# Designing a minibinder against bacterial S-adenosylhomocysteine hydrolase

This site posed the problem of gripping a surface made largely of loops. Small nonpolar patches lay beside polar side chains and exposed backbone, so a helical binder had to cover the former without stranding hydrogen-bonding groups in the latter.

Target sequence, possibly a single domain of the enzyme: MKSRQTTLLSQVRSRIDRKRNAVVLRQDFRDLGKYDQVGRCLLRLVKEGRLIKIGQGIYVRAAVSPLDEQPALPKSLNSLAVEAMQKMGIPTGPTATERDYNEGKSTQVPTGRTIGVRKRVRRHIGYNGYTMKFEHVT

Starting binder, 77 residues: QKRKRIKKLLKEILKFIDKGDKNDDFRVWLPKKDKEELEEIKWILEHLSDQKPFYKNYRKSEKIKSYLKEIEKLLNQ

All structures and effects here came from prediction rather than measurement, and real binding may differ. Every mutation was made in the binder, and each candidate was built from and compared with the current lead, initially the starting design.

## E46V/D50F

In helix 3, Glu46 rested against target Ser76, while Asp50 hydrogen-bonded to target Leu77's backbone and contacted Tyr127, Asn128 and Tyr130. The pair was expected to reduce affinity. No reliable binding mode emerged, so the cause was uncertain, although neither replacement side chain could hydrogen-bond.

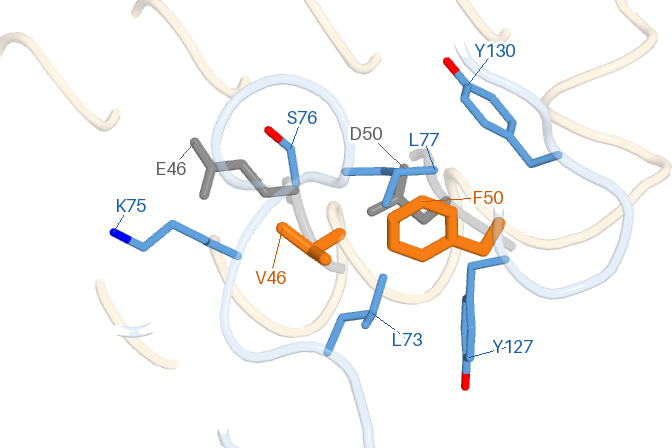
D50F and E46V near target Ser76, Leu77 and Tyr127, with old side chains in gray, new ones in orange and target residues in blue. Dashes in these pictures mark polar contacts in a single prediction; the discussion ignores those that don't recur across predictions.

## K7F/Y55R

Lys7 in helix 1 formed a salt bridge with target Glu69. Tyr55 in helix 4 lay against target Tyr130 and hydrogen-bonded to Asn128's backbone. Replacing both was expected to reduce affinity. The binder's placement became uncertain, and losing either the charge pair or the aromatic contact could have contributed.

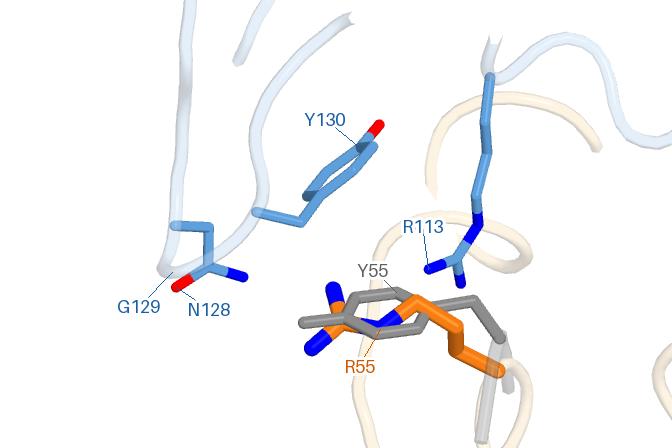
Y55R beside target Asn128, Gly129 and Tyr130.

## E46R/Y55F/K69R

This candidate changed the contacts of Glu46 with target Ser76, Tyr55 with target Asn128 and Tyr130, and helix 5's Lys69 with target Tyr101. A large reduction in affinity was expected. Without a dependable structure, no mutation could be singled out, though reversing the charge at 46 was the most drastic.

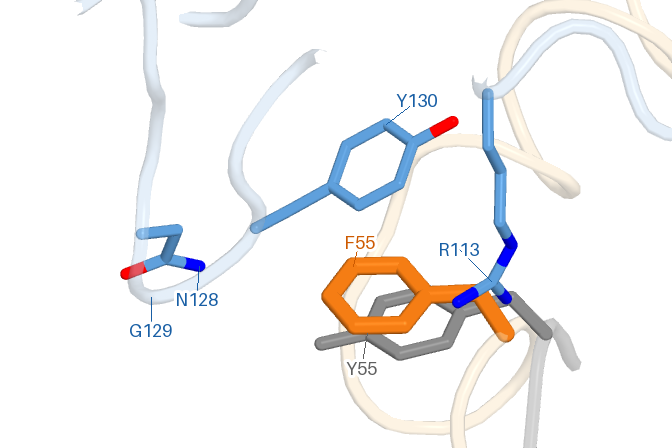
Y55F with target Arg113, Asn128 and Tyr130.

## W43F/D50N

Trp43 in helix 3 covered target Pro66 and Pro74 and hydrogen-bonded to the latter's backbone; Asp50 bonded to target Leu77's backbone. These mutations were expected to enhance affinity greatly, and the candidate became the current lead.

Phe43 kept both prolines and added target Ala63. Asn50 hydrogen-bonded to the backbone of target Lys75 and Leu77, plausibly because an amide can both donate and accept. Elsewhere, binder Glu46 reached target Lys75, Gln51 met target Leu67, and Tyr58 bonded to target Gln108. This comparison could not divide the credit between the mutations.

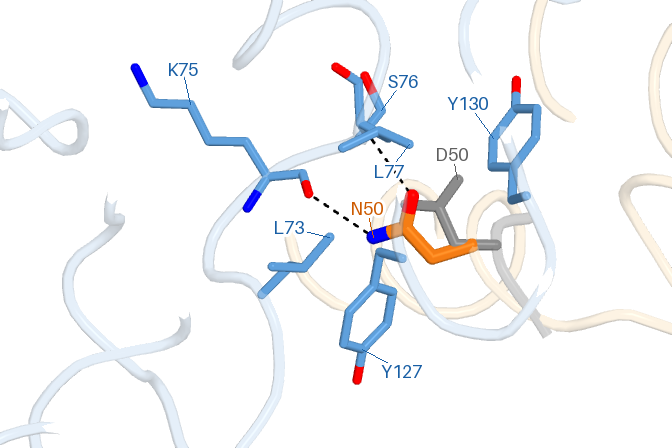
D50N among target Lys75, Ser76, Leu77 and Tyr127.

## I6V/K69A

Ile6 in helix 1 only grazed target Pro66, as Lys69 now did target Tyr101. Shortening both was expected to leave affinity about the same, and the lead was retained. Val6 still brushed the proline and Ala69 had no stable partner, suggesting that neither original side chain had contributed much.

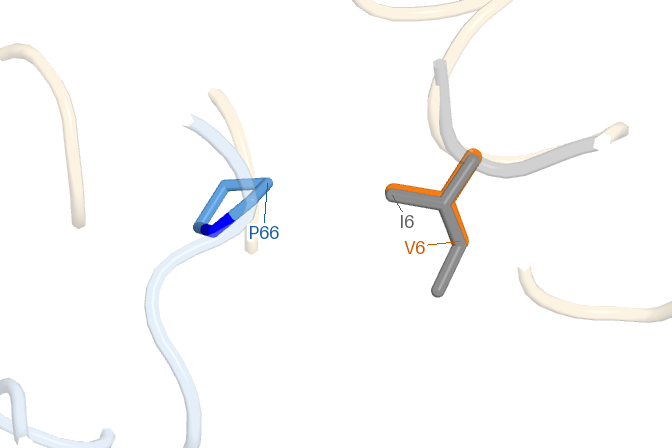
I6V next to target Pro66.

## N50S/E62L

Asn50 bonded to the backbone of target Lys75 and Leu77, and Glu62 in helix 5 lay against target Val109 and Thr111. This pair was expected to reduce affinity sharply. Ser50 kept only target Tyr127, probably being too short to bridge the backbone groups. Leu62 scarcely reached target Val109 and binder Tyr58 left target Thr111, so either site could have been responsible.

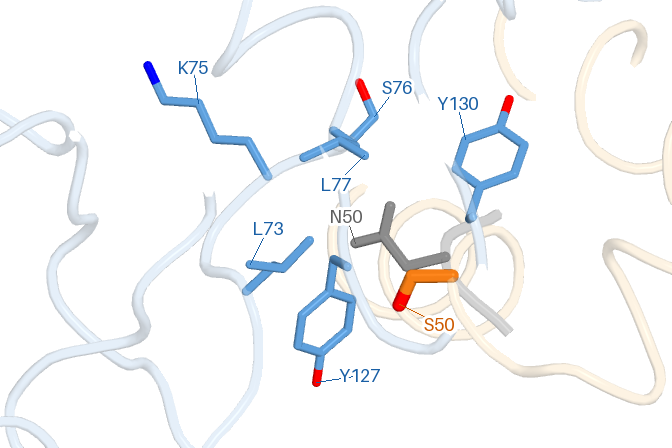
N50S near target Lys75, Leu77 and Tyr127.

## F43Y/E46A/Y58S

Phe43 covered target Ala63, Pro66 and Pro74, Glu46 touched target Lys75 and Ser76, and Tyr58 in helix 5 engaged target Gln108 and Thr111. Together, the mutations were expected to reduce affinity. Tyr43 kept the ring's contacts and added a hydrogen bond to target Val64's backbone, but Ala46 lost target Ser76 and Ser58 had no steady partner. The truncations may have outweighed the new bond.

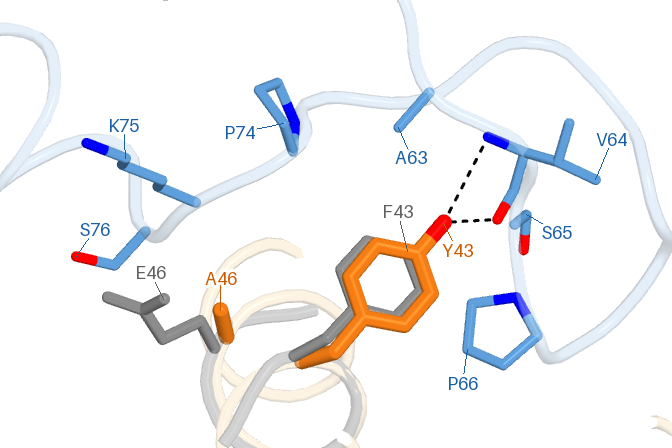
F43Y and E46A with target Val64, Pro66, Lys75 and Ser76.

## E46Q/N50S/E62S

Glu46 and Asn50 held the target loop from Lys75 to Leu77, while Glu62 met target Val109 and Thr111. Changing all three was expected to reduce affinity substantially. The prediction gave no trustworthy arrangement. Ser50 had again accompanied a large loss, but again alongside a change at 62, leaving its share unresolved.

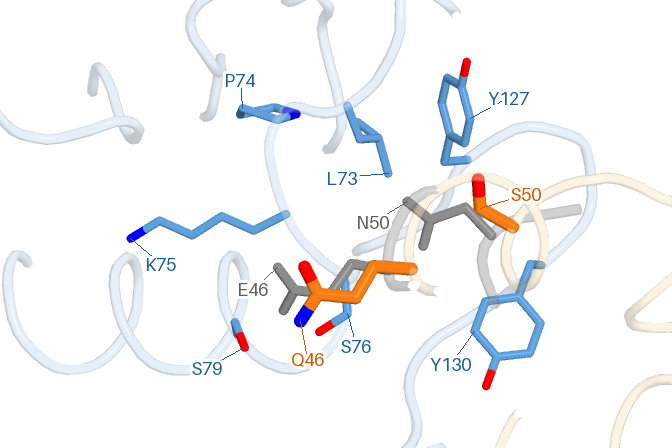
N50S and E46Q beside target Lys75, Ser76 and Tyr127.

## F43I/S49L/K52E

Phe43 sat on the target's proline patch. Ser49 in helix 3 lightly touched target Ser76 and Tyr130, and Lys52 in helix 4 skimmed target Asn128. The expected result was a steep reduction in affinity. No convincing complex formed; losing the ring was a plausible cause, but the peripheral mutations might also have mattered.

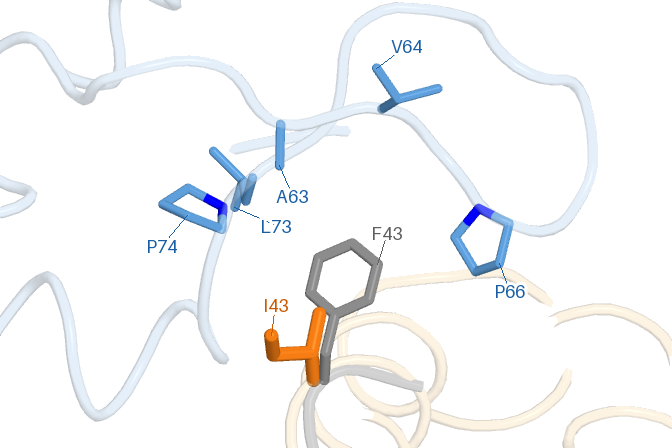
F43I near target Ala63, Pro66 and Pro74, with the variant overlaid on the earlier design's pose.

## H47I

His47 in helix 3 hydrogen-bonded to target Ser65 and lay across Ser65, Pro66 and Leu67. With isoleucine, affinity was expected to remain essentially unchanged, so the lead stood. Ile47 touched only target Pro66, while binder Phe43 lost target Pro74 and Glu46 lost target Ser76. These thinner contacts did not explain the neutral result, but the histidine's hydrogen bond appeared dispensable.

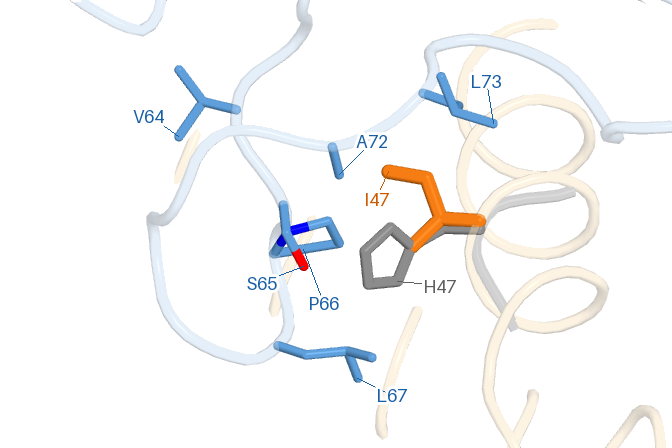
H47I against target Ser65, Pro66 and Leu67.

## F43W

This mutation restored the original tryptophan where Phe43 spanned target Ala63, Pro66 and Pro74. It was expected to reduce affinity greatly. Trp43 touched only target Ser65 and Pro66, and binder Gln51 and Tyr58 slipped off target Leu67 and Thr111, respectively. The larger ring probably seated poorly. Made alone, this reversal showed that Phe43 mattered to the prediction, at least alongside Asn50.

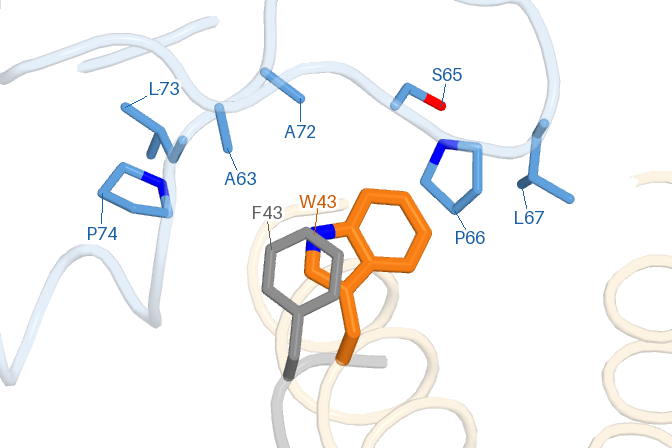
F43W with target Ala63, Ser65, Pro66 and Pro74.

## E46Y/Y55I

Glu46 contacted target Lys75 and Ser76; Tyr55 rested on target Tyr130 and bonded to the backbone of Asn128 and Gly129. Affinity was expected to be much reduced by this pair. The binder shifted, placing Tyr46 against target Pro74 and Lys75, and Ile55 against target Leu77 and Tyr130. Binder Tyr58 gained contacts, but Phe43 left target Pro74 and His47 left target Ser65, suggesting that helix 3 had been unseated.

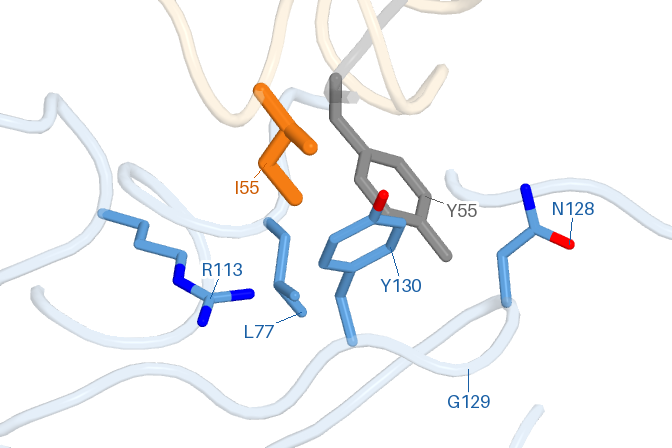
Y55I near target Leu77, Asn128 and Tyr130.

## H47F

Phenylalanine replaced the histidine that bonded to target Ser65 and covered Pro66 and Leu67. This mutation was expected to enhance affinity and was carried into the new lead. Phe47 gave up the hydrogen bond but still covered all those residues and reached target Ala72, although binder Gln51 lost target Leu67. A broad nonpolar ring probably filled this patch better than polar histidine or branched isoleucine.

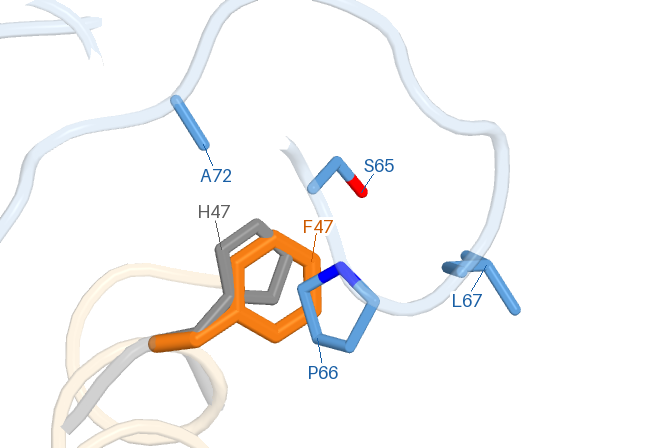
H47F among target Ser65, Pro66, Leu67 and Ala72.

## E46L

Glu46 lay along target Lys75 and Ser76 and now also hydrogen-bonded to Ser76's backbone. Leucine alone was expected to reduce affinity severely. The binder could not be placed reliably. Glutamate probably suited this spot by accepting a backbone hydrogen bond near a positive lysine, consistent with the losses in every earlier candidate that replaced it.

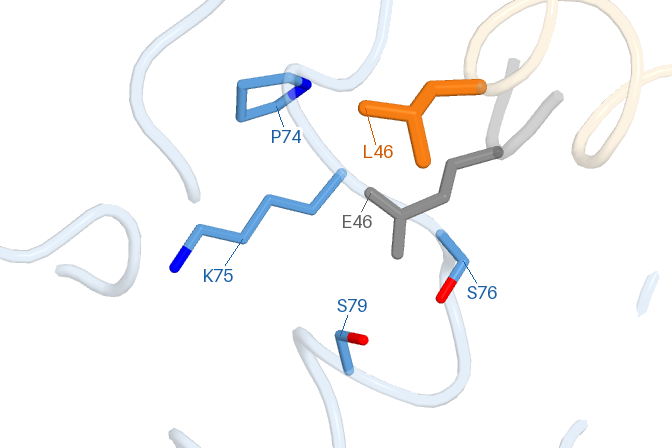
E46L beside target Pro74, Lys75 and Ser76.

## Y55F/E62Q/K69L

Tyr55 bonded to the backbone of target Asn128 and Gly129 and touched Tyr130. Glu62 contacted target Val109, and Lys69 grazed target Tyr101. The combination was expected to enhance affinity and became the current lead.

Phe55 lay against target Gly129 and Tyr130 without hydrogen bonds, Gln62 bonded to target Val109's backbone, and Leu69 settled on target Tyr101. Binder Lys65 lost its hold on target Pro110. Better nonpolar contact and the new amide bond could both have helped, but no mutation was isolated. Phe55's earlier appearance in a losing candidate had evidently been a poor guide to its usefulness.

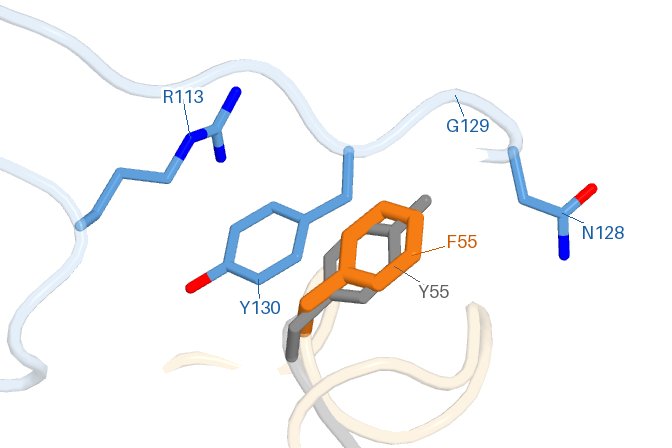
Y55F near target Asn128, Gly129 and Tyr130.

## K7E

Lys7, originally paired with target Glu69, now merely brushed target Pro66 and Leu67. Reversing its charge was expected to have little effect on affinity, and the lead was kept. Glu7 made no lasting contact, suggesting that this position had become peripheral.

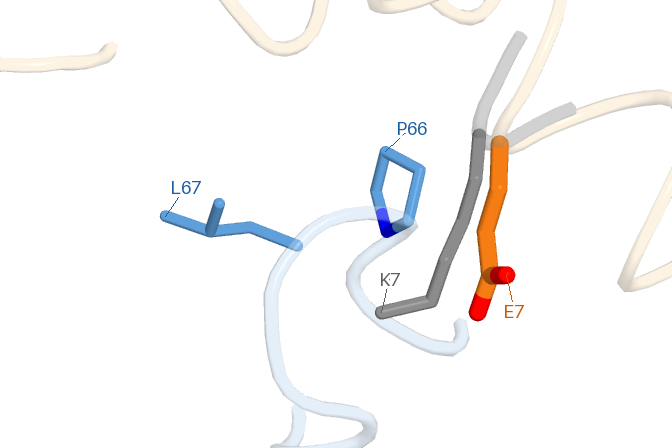
K7E near target Pro66 and Leu67.

## F43I

Isoleucine was tried alone in place of Phe43, which still covered target Ala63, Pro66 and Pro74. It was expected to reduce affinity. Ile43 found no steady partner, binder Ile44 lost target Pro66, and Glu46 lost its bond to target Ser76. Hydrophobicity alone seemed insufficient without the ring's reach and flat face.

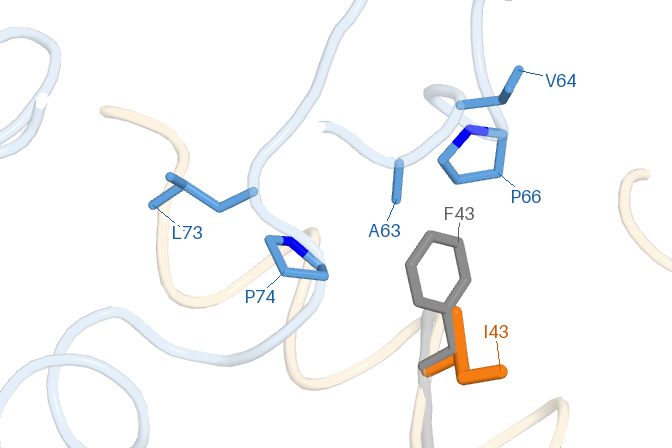
F43I with target Ala63, Pro66 and Pro74.

## The final design and what the site favored

The best design carried W43F/H47F/D50N/Y55F/E62Q/K69L. Its interface was confidently modelled, and it was expected to have greatly enhanced affinity over the start.

Final binder: QKRKRIKKLLKEILKFIDKGDKNDDFRVWLPKKDKEELEEIKFILEFLSNQKPFFKNYRKSQKIKSYLLEIEKLLNQ

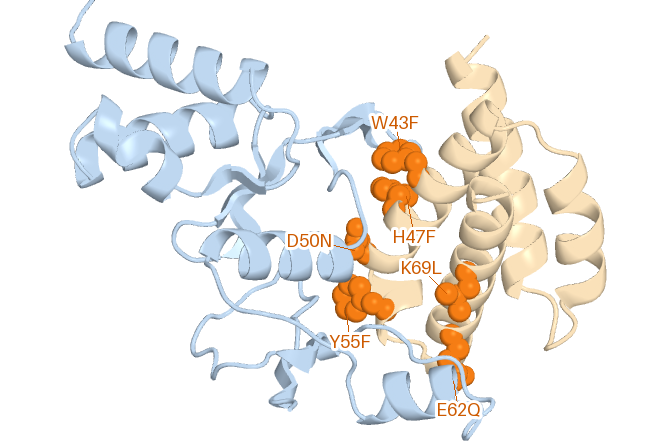
The whole final complex, with the target in pale blue, the binder in pale orange and side chains that differ from the start as orange spheres.

The predictions favored an interface centered on helix 3, with phenylalanines at binder positions 43 and 47 covering the target patch of Ala63, Pro66, Leu67, Ala72 and Pro74. Beside them, they favored polar side chains able to reach the target backbone: Glu46 for Ser76, and Asn50 for Lys75 and Leu77. Glu46 had the firmer evidence, since position 50 was never changed alone.

Around this core, the favored design placed Phe55 on target Tyr130, Gln62 at target Val109's backbone and Leu69 on target Tyr101, a set supported only as a group. Binder Tyr58 stayed against target Thr111, and Arg3 supplied a salt bridge to target Glu69. Positions 6 and 7 appeared tolerant of the changes tried.

The predictions argued against tryptophan or isoleucine at 43, against replacing Glu46 with a nonpolar residue and, less conclusively, against shortening Asn50 or Tyr58. Overall, they favored well-sized rings over the prolines and hydrogen-bonding partners for the exposed backbone next to them.